The starting design is a nanobody (VHH) set against a DUF1573 domain-containing protein from Alistipes indistinctus.

Target sequence: MKRLSLILLLLFAAWGGLRAQPALTLLQKGYDLGSIPEDGGTVSRVYTFRNSGNAPLVVVRAETSCTCTKADISKKPVMPGQEGTVTVTYNPRRQHGAFNKAISIYTNVPGARYVVTLRGEVTVR

Starting nanobody: QVQLVESGGGLVQPGGSLRLSCAASGFTLSDAIASWVRQAPGEGFEWVSSIWEDGSTADGDSAKGRFTTSRDDAKNTLYLQMSNLQPEDTGVYYCATVIILDPDRPLNSWGQGTQVTVSS

Predicted structure:
Amino acid sequence: MKRLSLILLLLFAAWGGLRAQPALTLLQKGYDLGSIPEDGGTVSRVYTFRNSGNAPLVVVRAETSCTCTKADISKKPVMPGQEGTVTVTYNPRRQHGAFNKAISIYTNVPGARYVVTLRGEVTVR
Amino acid sequence: QVQLVESGGGLVQPGGSLRLSCAASGFTLSDAIASWVRQAPGEGFEWVSSIWEDGSTADGDSAKGRFTTSRDDAKNTLYLQMSNLQPEDTGVYYCATVIILDPDRPLNSWGQGTQVTVSS
């Protein structure tokens, strides 16, 4: 009775510890654009990540802090060991001075939040 | 109690059709991003298709032009209509969902899978 219960508990613990889980490893955490002109048009940077887990990884949305920054995500799940991307586009129009934008990437990885950054300085004439 | 139960798999000849179902319980399927994923013997997982909360879909390369993913909200059921099946489509087909109740704590669910075998 007690030994069978211990075996069942160990089986549940091992099964729980072997459950497939996605994991995201960022390959680029930030970009520095340096000085960019206000009238030079939008600038895009690609942030690559790898699914370092053993279950499919889904990027469900990306959140930016202003309309000057747009994040594009793929709807495709990223299989274990494969890479995915988030493309961030910054519009310097009507901006000025130094900036440091954070982009929050939301996924199906339990208990994890991922942030990438885009920084630089907008120059005006 | 979140559950996903796949059904509709079986043995089919090349060129044939199958409709897979994934019945969801314990949550509203239209609140989730739902995906079909398959695994052939000895291989890793391959993404087949996804449907988002708003009903928009995206297909993997192997599914384009042959498979259609849909959702019936009244039955809380995800479907995969497969046509022109070939031997390389053989594998176990899973439905997987991501329920975003809290942007920081997404919920993952997986079914047990349903076997699709395409052979003469």
């Amino acid at each position: 009775m007690k030994r069978l219960s211990l075996i069942l508990l160990l089986l549940f613990a091992a099964w729980g510890g072997l459950r497939a889980q996605p994991a995201l490893t960022l390959l680029q955490k930030g970009y520095d654009l340096g000085s960019i002109p206000e009238d030079g048009g939008t600038v895009s940077r690609v942030y690559t990540f790898r699914n370092s887990g053993n279950a499919p990884l889904v990027v469900v949305r990306a959140e930016t802090s202003c309309t000057c920054t747009k994040a594009d995500i793929s709807k495709k799940p990223v299989m274990p060991g494969q890479e995915g991307t988030v493309t961030v586009t910054y519009n310097p129009r009507r901006q000025h001075g130094a900036f440091n934008k954070a982009i929050s990437i939301y996924t199906n990885v339990p208990g994890a939040r991922y942030v990438v950054t885009l920084r630089g300085e907008v120059t005006v004439r | 109690q979140v559950q996903l139960v796949e059904s509709g798999g079986g043995l089919v000849q090349p060129g044939g059709s199958l409709r897979l179902s994934c019945a969801a319980s314990g949550f509203t399927l239209s609140d989730a991003i739902a995906s079909w994923v398959r695994q052939a013997p000895g291989e890793g997982f391959e993404w087949v298709s996804s449907i988002w909360e708003d009903g928009s879909t995206a297909d993997g390369d192997s599914a384009k032009g042959r498979f259609t993913t849909s959702r019936d909200d009244a039955k809380n059921t995800l479907y995969l209509q497969m046509s022109n099946l070939q031997p390389e489509d053989t594998g176990v087909y899973y439905c997987a969902t991501v329920i975003i109740l809290d942007p920081d704590r997404p919920l993952n669910s997986w079914g047990q899978g349903t076997q699709v075998t395409v052979s003469s």

Residues are numbered sequentially along each chain, not by an antibody scheme. Every structure and binding outcome here is a computer prediction, not a measurement.

The nanobody's CDR3 lies along the target with V98 and N108 against the target's N108, I100 on V60, P103 on Y106, and P106 on N108 and V109. I33 in CDR1 also rests on target V60, while W52 and S56 in CDR2 meet target K75. From the framework, W47 covers the target's K76, P77 and M79, and W110 its P56. Every swap is in the nanobody, and each variant is compared with the parent sequence, the best design up to that point.

## Variant 1: S50G, I100D, P106G

Q: Would S50G, I100D and P106G together hurt the binder's predicted grip on the target?

A: Yes, they would weaken it greatly. In the parent sequence, S50 grazes target P77, I100 rests on V60, and P106 lies against N108 and V109. The variant has no reliable pose. A charge beside a valine and the flexibility of new glycines could both be costly, but no single swap can be blamed.

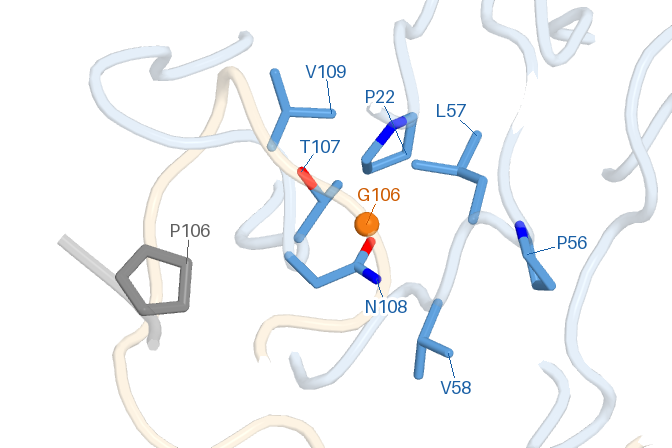
P106G, laid onto the parent's pose near target N108 and V109, with the old side chain gray, the new one orange and target residues blue. Only one of the repeated predictions is pictured each time, with dashes for its possible hydrogen bonds; the description keeps to bonds found in a majority of the models.

## Variant 2: S56T

Q: Is the S56T variant predicted to bind less or more avidly than the parent sequence?

A: About equally. The CDR2 serine hydrogen-bonds to target K75, whereas threonine keeps the hydroxyl but makes no lasting contact. That bond seems to contribute little here, and the parent sequence stays.

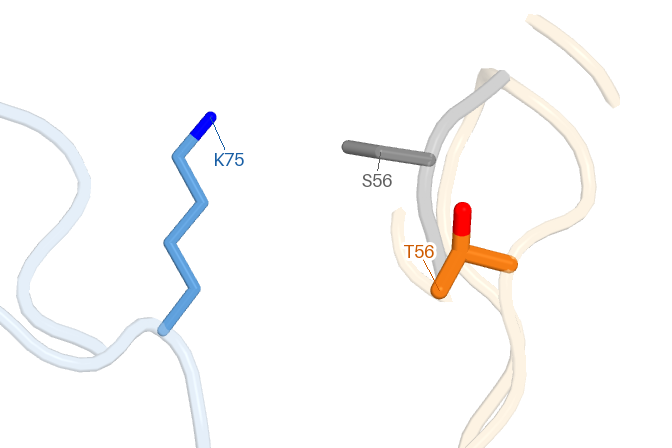
S56T beside target K75.

## Variant 3: D104Q, P106A, N108T

Q: Does combining D104Q, P106A and N108T improve or worsen predicted binding?

A: It worsens it. Among these CDR3 residues, D104 only brushes target G111 and R113, P106 lies on N108 and V109, and the binder's N108 packs and hydrogen-bonds against the target's N108. The variant cannot be placed with confidence. Losing that asparagine pairing is a plausible cause, though the swaps are not separated.

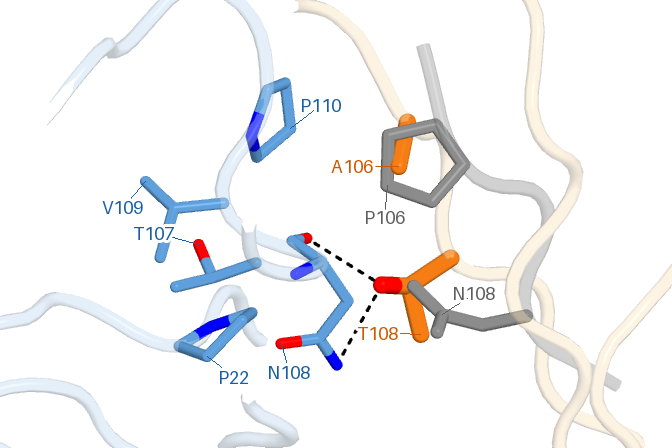
N108T and P106A near target T107, N108 and V109.

## Variant 4: P106A

Q: Would P106A alone hurt the modelled grip?

A: No, it should hold about steady. Alanine keeps the contact with target N108 but gives up V109, and the nanobody shifts. I33 leaves target V60 and S56 loses its bond to K75, while S50 settles on P77 and W52 on K76 and P77. Gains and losses appear to cancel, so this swap alone does not account for variant 3. The parent sequence is unchanged.

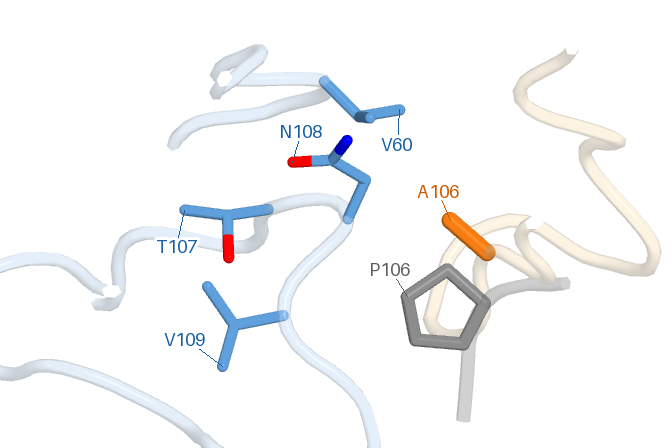
P106A near target N108 and V109.

## Variant 5: N108F

Q: Is the N108F variant expected to bind less or more avidly than the parent sequence?

A: Less avidly. The binder's asparagine hydrogen-bonds to both the backbone and the side chain of target N108. With phenylalanine, no dependable pose emerges. The ring is bulkier and cannot make those bonds, which suggests that this spot suits a compact amide.

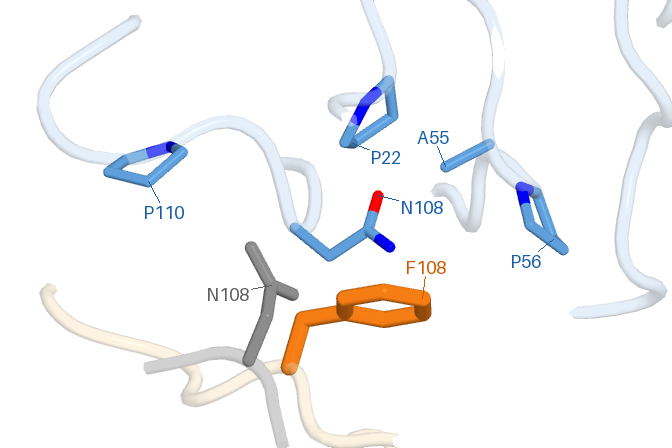
N108F among target P56, N108 and P110.

## Variant 6: P103R, D104E, P106T

Q: Do P103R, D104E and P106T together improve or worsen predicted binding?

A: They improve it greatly, and this becomes the parent sequence. The pose shifts. Where P103 rested on target Y106, R103 forms a salt bridge with E63 and packs against R61, with a backbone hydrogen bond to it, despite their like charges. E104 takes over Y106, which D104 did not reach. T106 sits on target V60 instead of the proline's N108 and V109, and V98 gains target V58. The charge pair is an appealing explanation, but the credit belongs to the set.

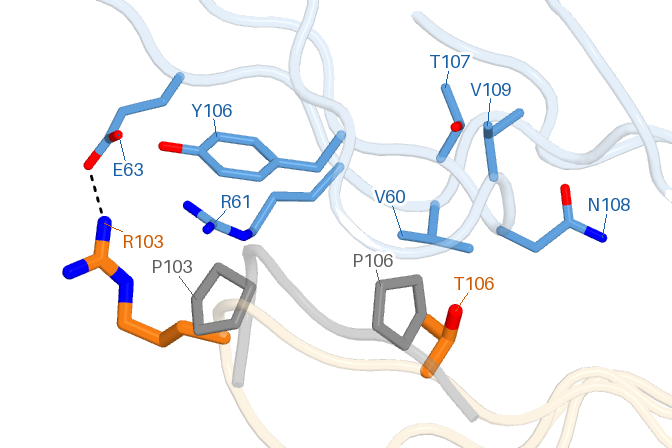
P106T and P103R near target V60, R61, E63 and Y106.

## Variant 7: I33Y

Q: Would I33Y hurt the binder's predicted grip?

A: Yes, it would weaken it. In this parent sequence, I33 in CDR1 only skims target V58 and V60. Tyrosine packs against V58 and K75, so the contacts alone do not explain the loss.

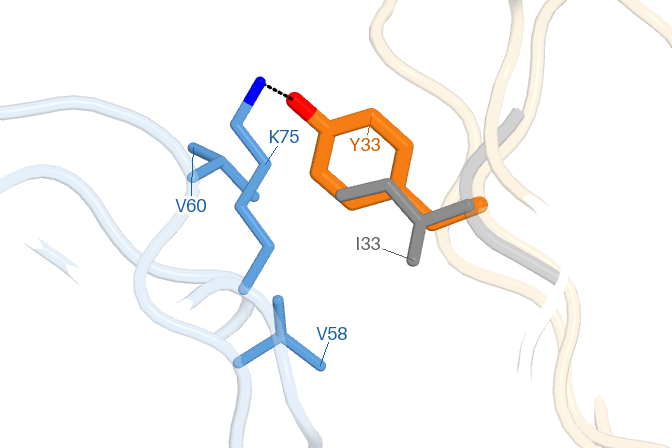
I33Y near target V58, V60 and K75.

## Variant 8: A58Q

Q: Is the A58Q variant predicted to bind less or more avidly than the parent sequence?

A: Much less avidly. The CDR2 alanine has no lasting contact with the target. Glutamine reaches target K76, but the nanobody shifts as well. The new contact may come at the expense of the overall fit, though the cause is unclear.

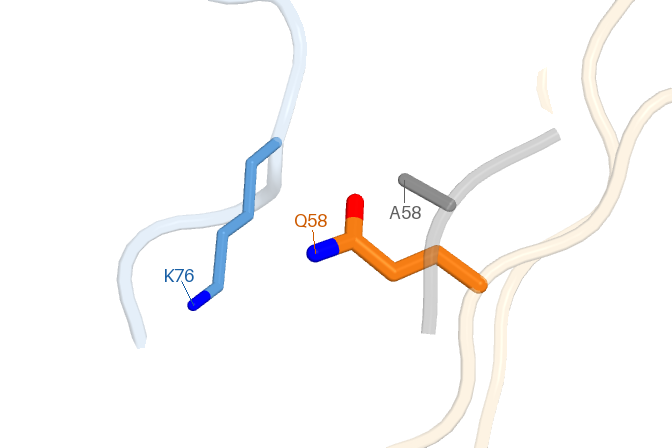
A58Q beside target K76.

## Variant 9: S35L

Q: Does S35L improve or worsen modelled binding?

A: It improves it, and the swap is carried forward. The small, polar serine in CDR1 hardly reaches target P77. Leucine packs against both V58 and P77, and the binder's W52 gains target V60. The nonpolar side chain probably fills a gap over this hydrophobic patch.

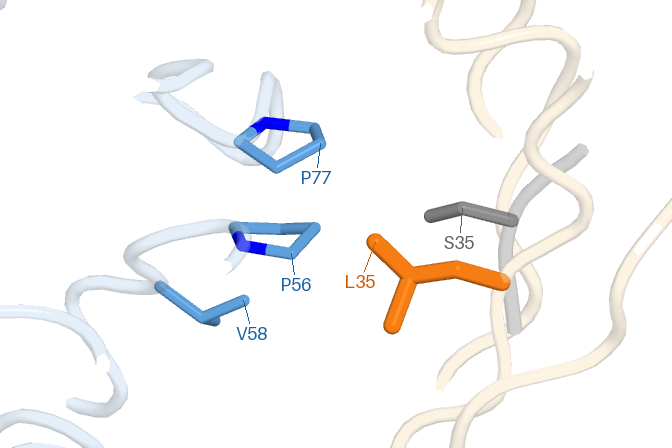
S35L near target P56, V58 and P77.

## Variant 10: V98R

Q: Would V98R hurt the predicted grip?

A: Yes, severely. The CDR3 valine nestles against target V58 and N108, and the arginine variant has no trustworthy pose. A long, charged side chain probably fits poorly in this snug spot, which offers no acidic partner.

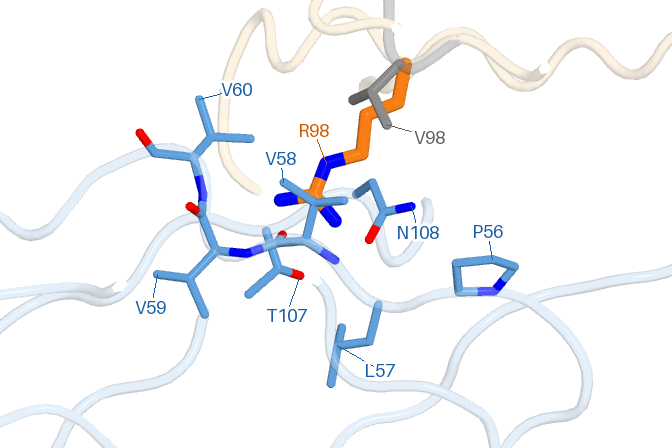
V98R, laid onto the parent's pose near target V58, V60 and N108.

## Variant 11: W52Y, R103K, N108S

Q: With W52Y, R103K and N108S, is the nanobody expected to bind less or more avidly?

A: Less avidly. W52 spans target V58, V60 and K75, but tyrosine keeps only K75. K103 preserves the salt bridge to target E63 and the contacts with R61. S108 still hydrogen-bonds to target N108, without the asparagine's packing or its bond to the backbone. The binder's I33, L35 and S56 also lose V60, V58 and K75, respectively. The smaller side chains at 52 and 108 are likelier causes than the lysine, though none is isolated.

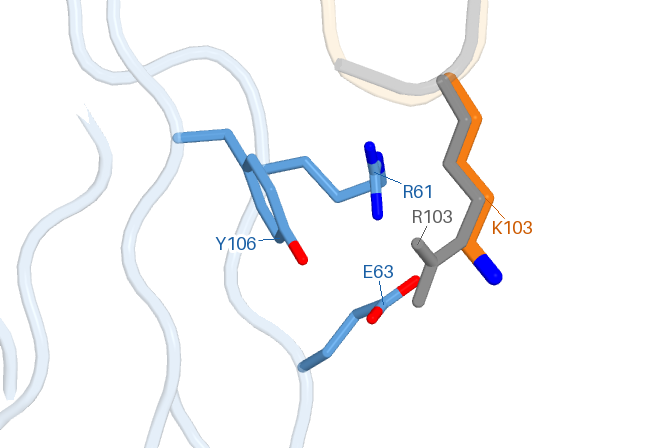
R103K near target R61, E63 and Y106.

## Variant 12: W52Q

Q: Does W52Q improve or worsen predicted binding?

A: It worsens it. Tryptophan covers target V58, V60 and K75, while glutamine just brushes K75. The nanobody shifts, and I33, L35 and S56 lose the same contacts as in variant 11. New ones, from L35 to target P56, V37 to M79 and R103 to Y106, do not compensate. The broad ring seems to steady its neighbours as well as cover the valines.

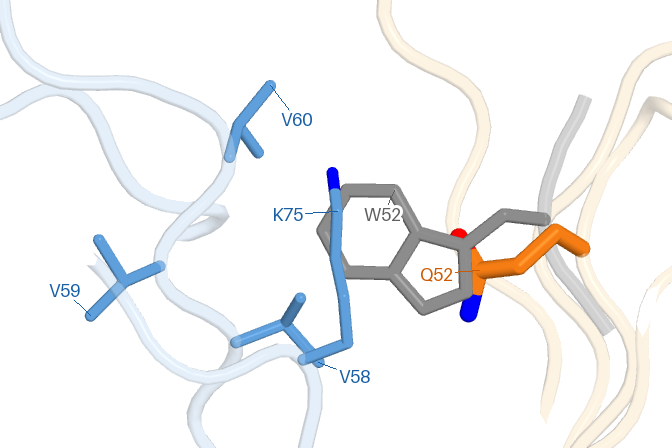
W52Q near target V58, V60 and K75.

## Variant 13: V98A

Q: Would V98A hurt the modelled grip?

A: Yes, greatly. Unlike valine, alanine misses target V58 and only grazes N108, although the binder's T106 picks up N108. The smaller side chain probably leaves a hollow. Taken with V98R, this suggests that the position needs both nonpolar character and enough bulk.

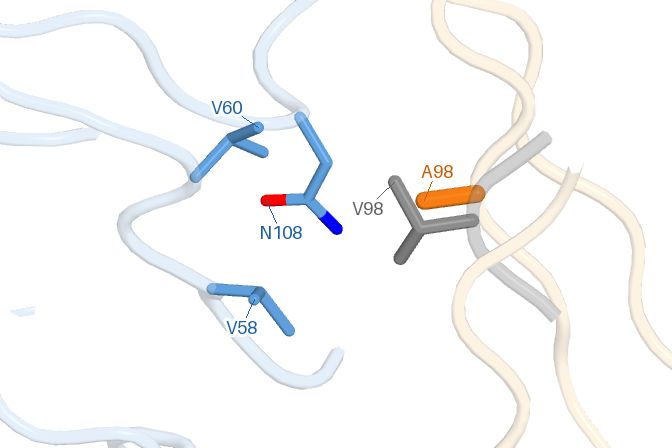
V98A near target V58, V60 and N108.

## Variant 14: A58Q with L35 present

Q: Is A58Q predicted to bind less or more avidly than the parent sequence, which now carries S35L?

A: More avidly, and it becomes the new parent sequence. Alanine only skims target K75, whereas glutamine lies against both K75 and K76, and L35 gains target P56. The same swap fared far worse in variant 8, and S35L is the only sequence difference. Leucine may hold the nanobody where glutamine can fit.

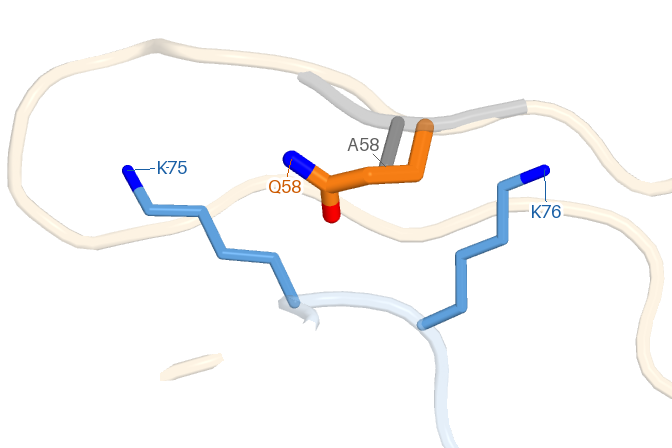
A58Q beside target K75 and K76.

## Variant 15: Q58R

Q: Does Q58R improve or worsen predicted binding?

A: It worsens it. Neutral glutamine packs along target K75 and K76, but arginine instead brings a positive charge close to K75. That lysine loses its salt bridge with the binder's D54, its hydrogen bond with S56, and the bond from W52 to its backbone. Repulsion probably unsettles this CDR2 network.

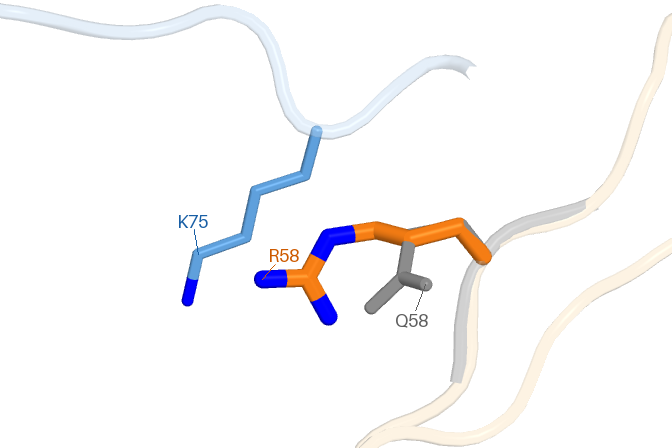
Q58R near target K75, with the old binder laid onto the new pose.

## Variant 16: L35F, V98L, R103M

Q: Would L35F, V98L and R103M together hurt the predicted grip?

A: Yes, they would weaken it greatly. F35 keeps target P56, V58 and P77, and L98 keeps V58 and N108, but M103 loses the arginine's hold on R61 and E63. The pose shifts: the binder's F45 gains target P80 and T106 gains N108, while W52 loses V58 and its bond to the K75 backbone, and D54 loses its salt bridge. The missing charge, the added bulk or both could be responsible.

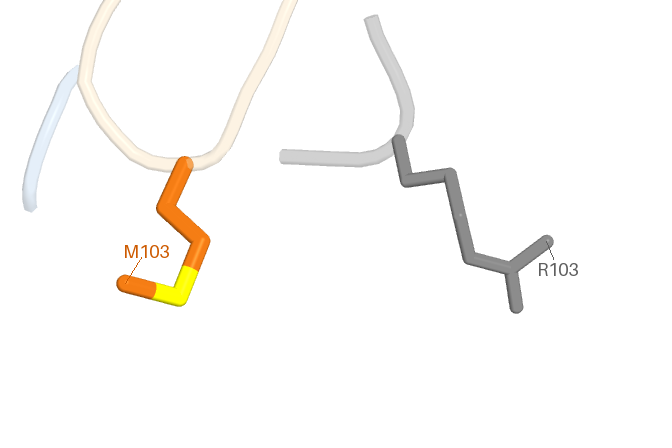
R103M, with the old binder laid onto the new pose and no target residue close enough to be drawn.

## What this target wants

The best design is variant 14, carrying S35L, A58Q, P103R, D104E and P106T. It is predicted to bind far better than the starting nanobody, with a confidently modelled interface.

Final nanobody: QVQLVESGGGLVQPGGSLRLSCAASGFTLSDAIALWVRQAPGEGFEWVSSIWEDGSTQDGDSAKGRFTTSRDDAKNTLYLQMSNLQPEDTGVYYCATVIILDRERTLNSWGQGTQVTVSS

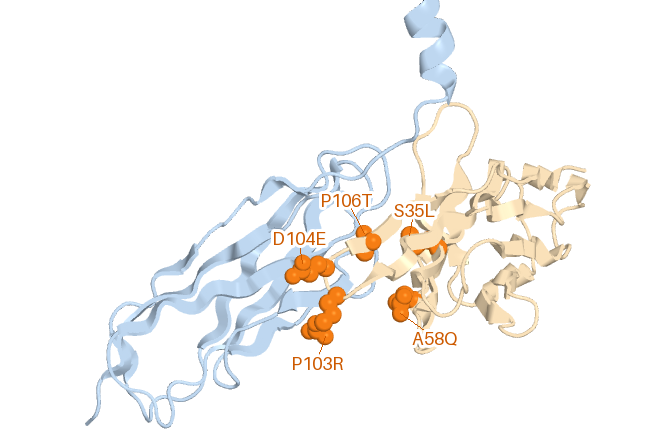
The final complex, with the target pale blue, the binder pale orange and side chains that differ from the start as orange spheres.

The predictions favor well-fitted nonpolar cover over the target's P56, V58, V60 and P77: leucine at binder position 35, tryptophan at 52, valine at 98 and isoleucine rather than tyrosine at 33. The binder's I100, W47 and W110 add to this cover, though none is tested alone.

Around that core, they favor matched polar partners. The binder's N108 pairs with the target's N108. R103 reaches target R61 and E63, as part of a set with E104 on target Y106 and T106 bonded to the backbone of target T107. The target's K75 and K76 suit a neutral glutamine at binder position 58, provided L35 is present, with acidic D54 pairing with K75.

The predictions argue against alanine or arginine at binder position 98, glutamine at 52, phenylalanine at 108, and a positive charge at 58 beside the target's lysines. They also favor judging each swap in its own parent sequence, since an added contact does not always mean a better design.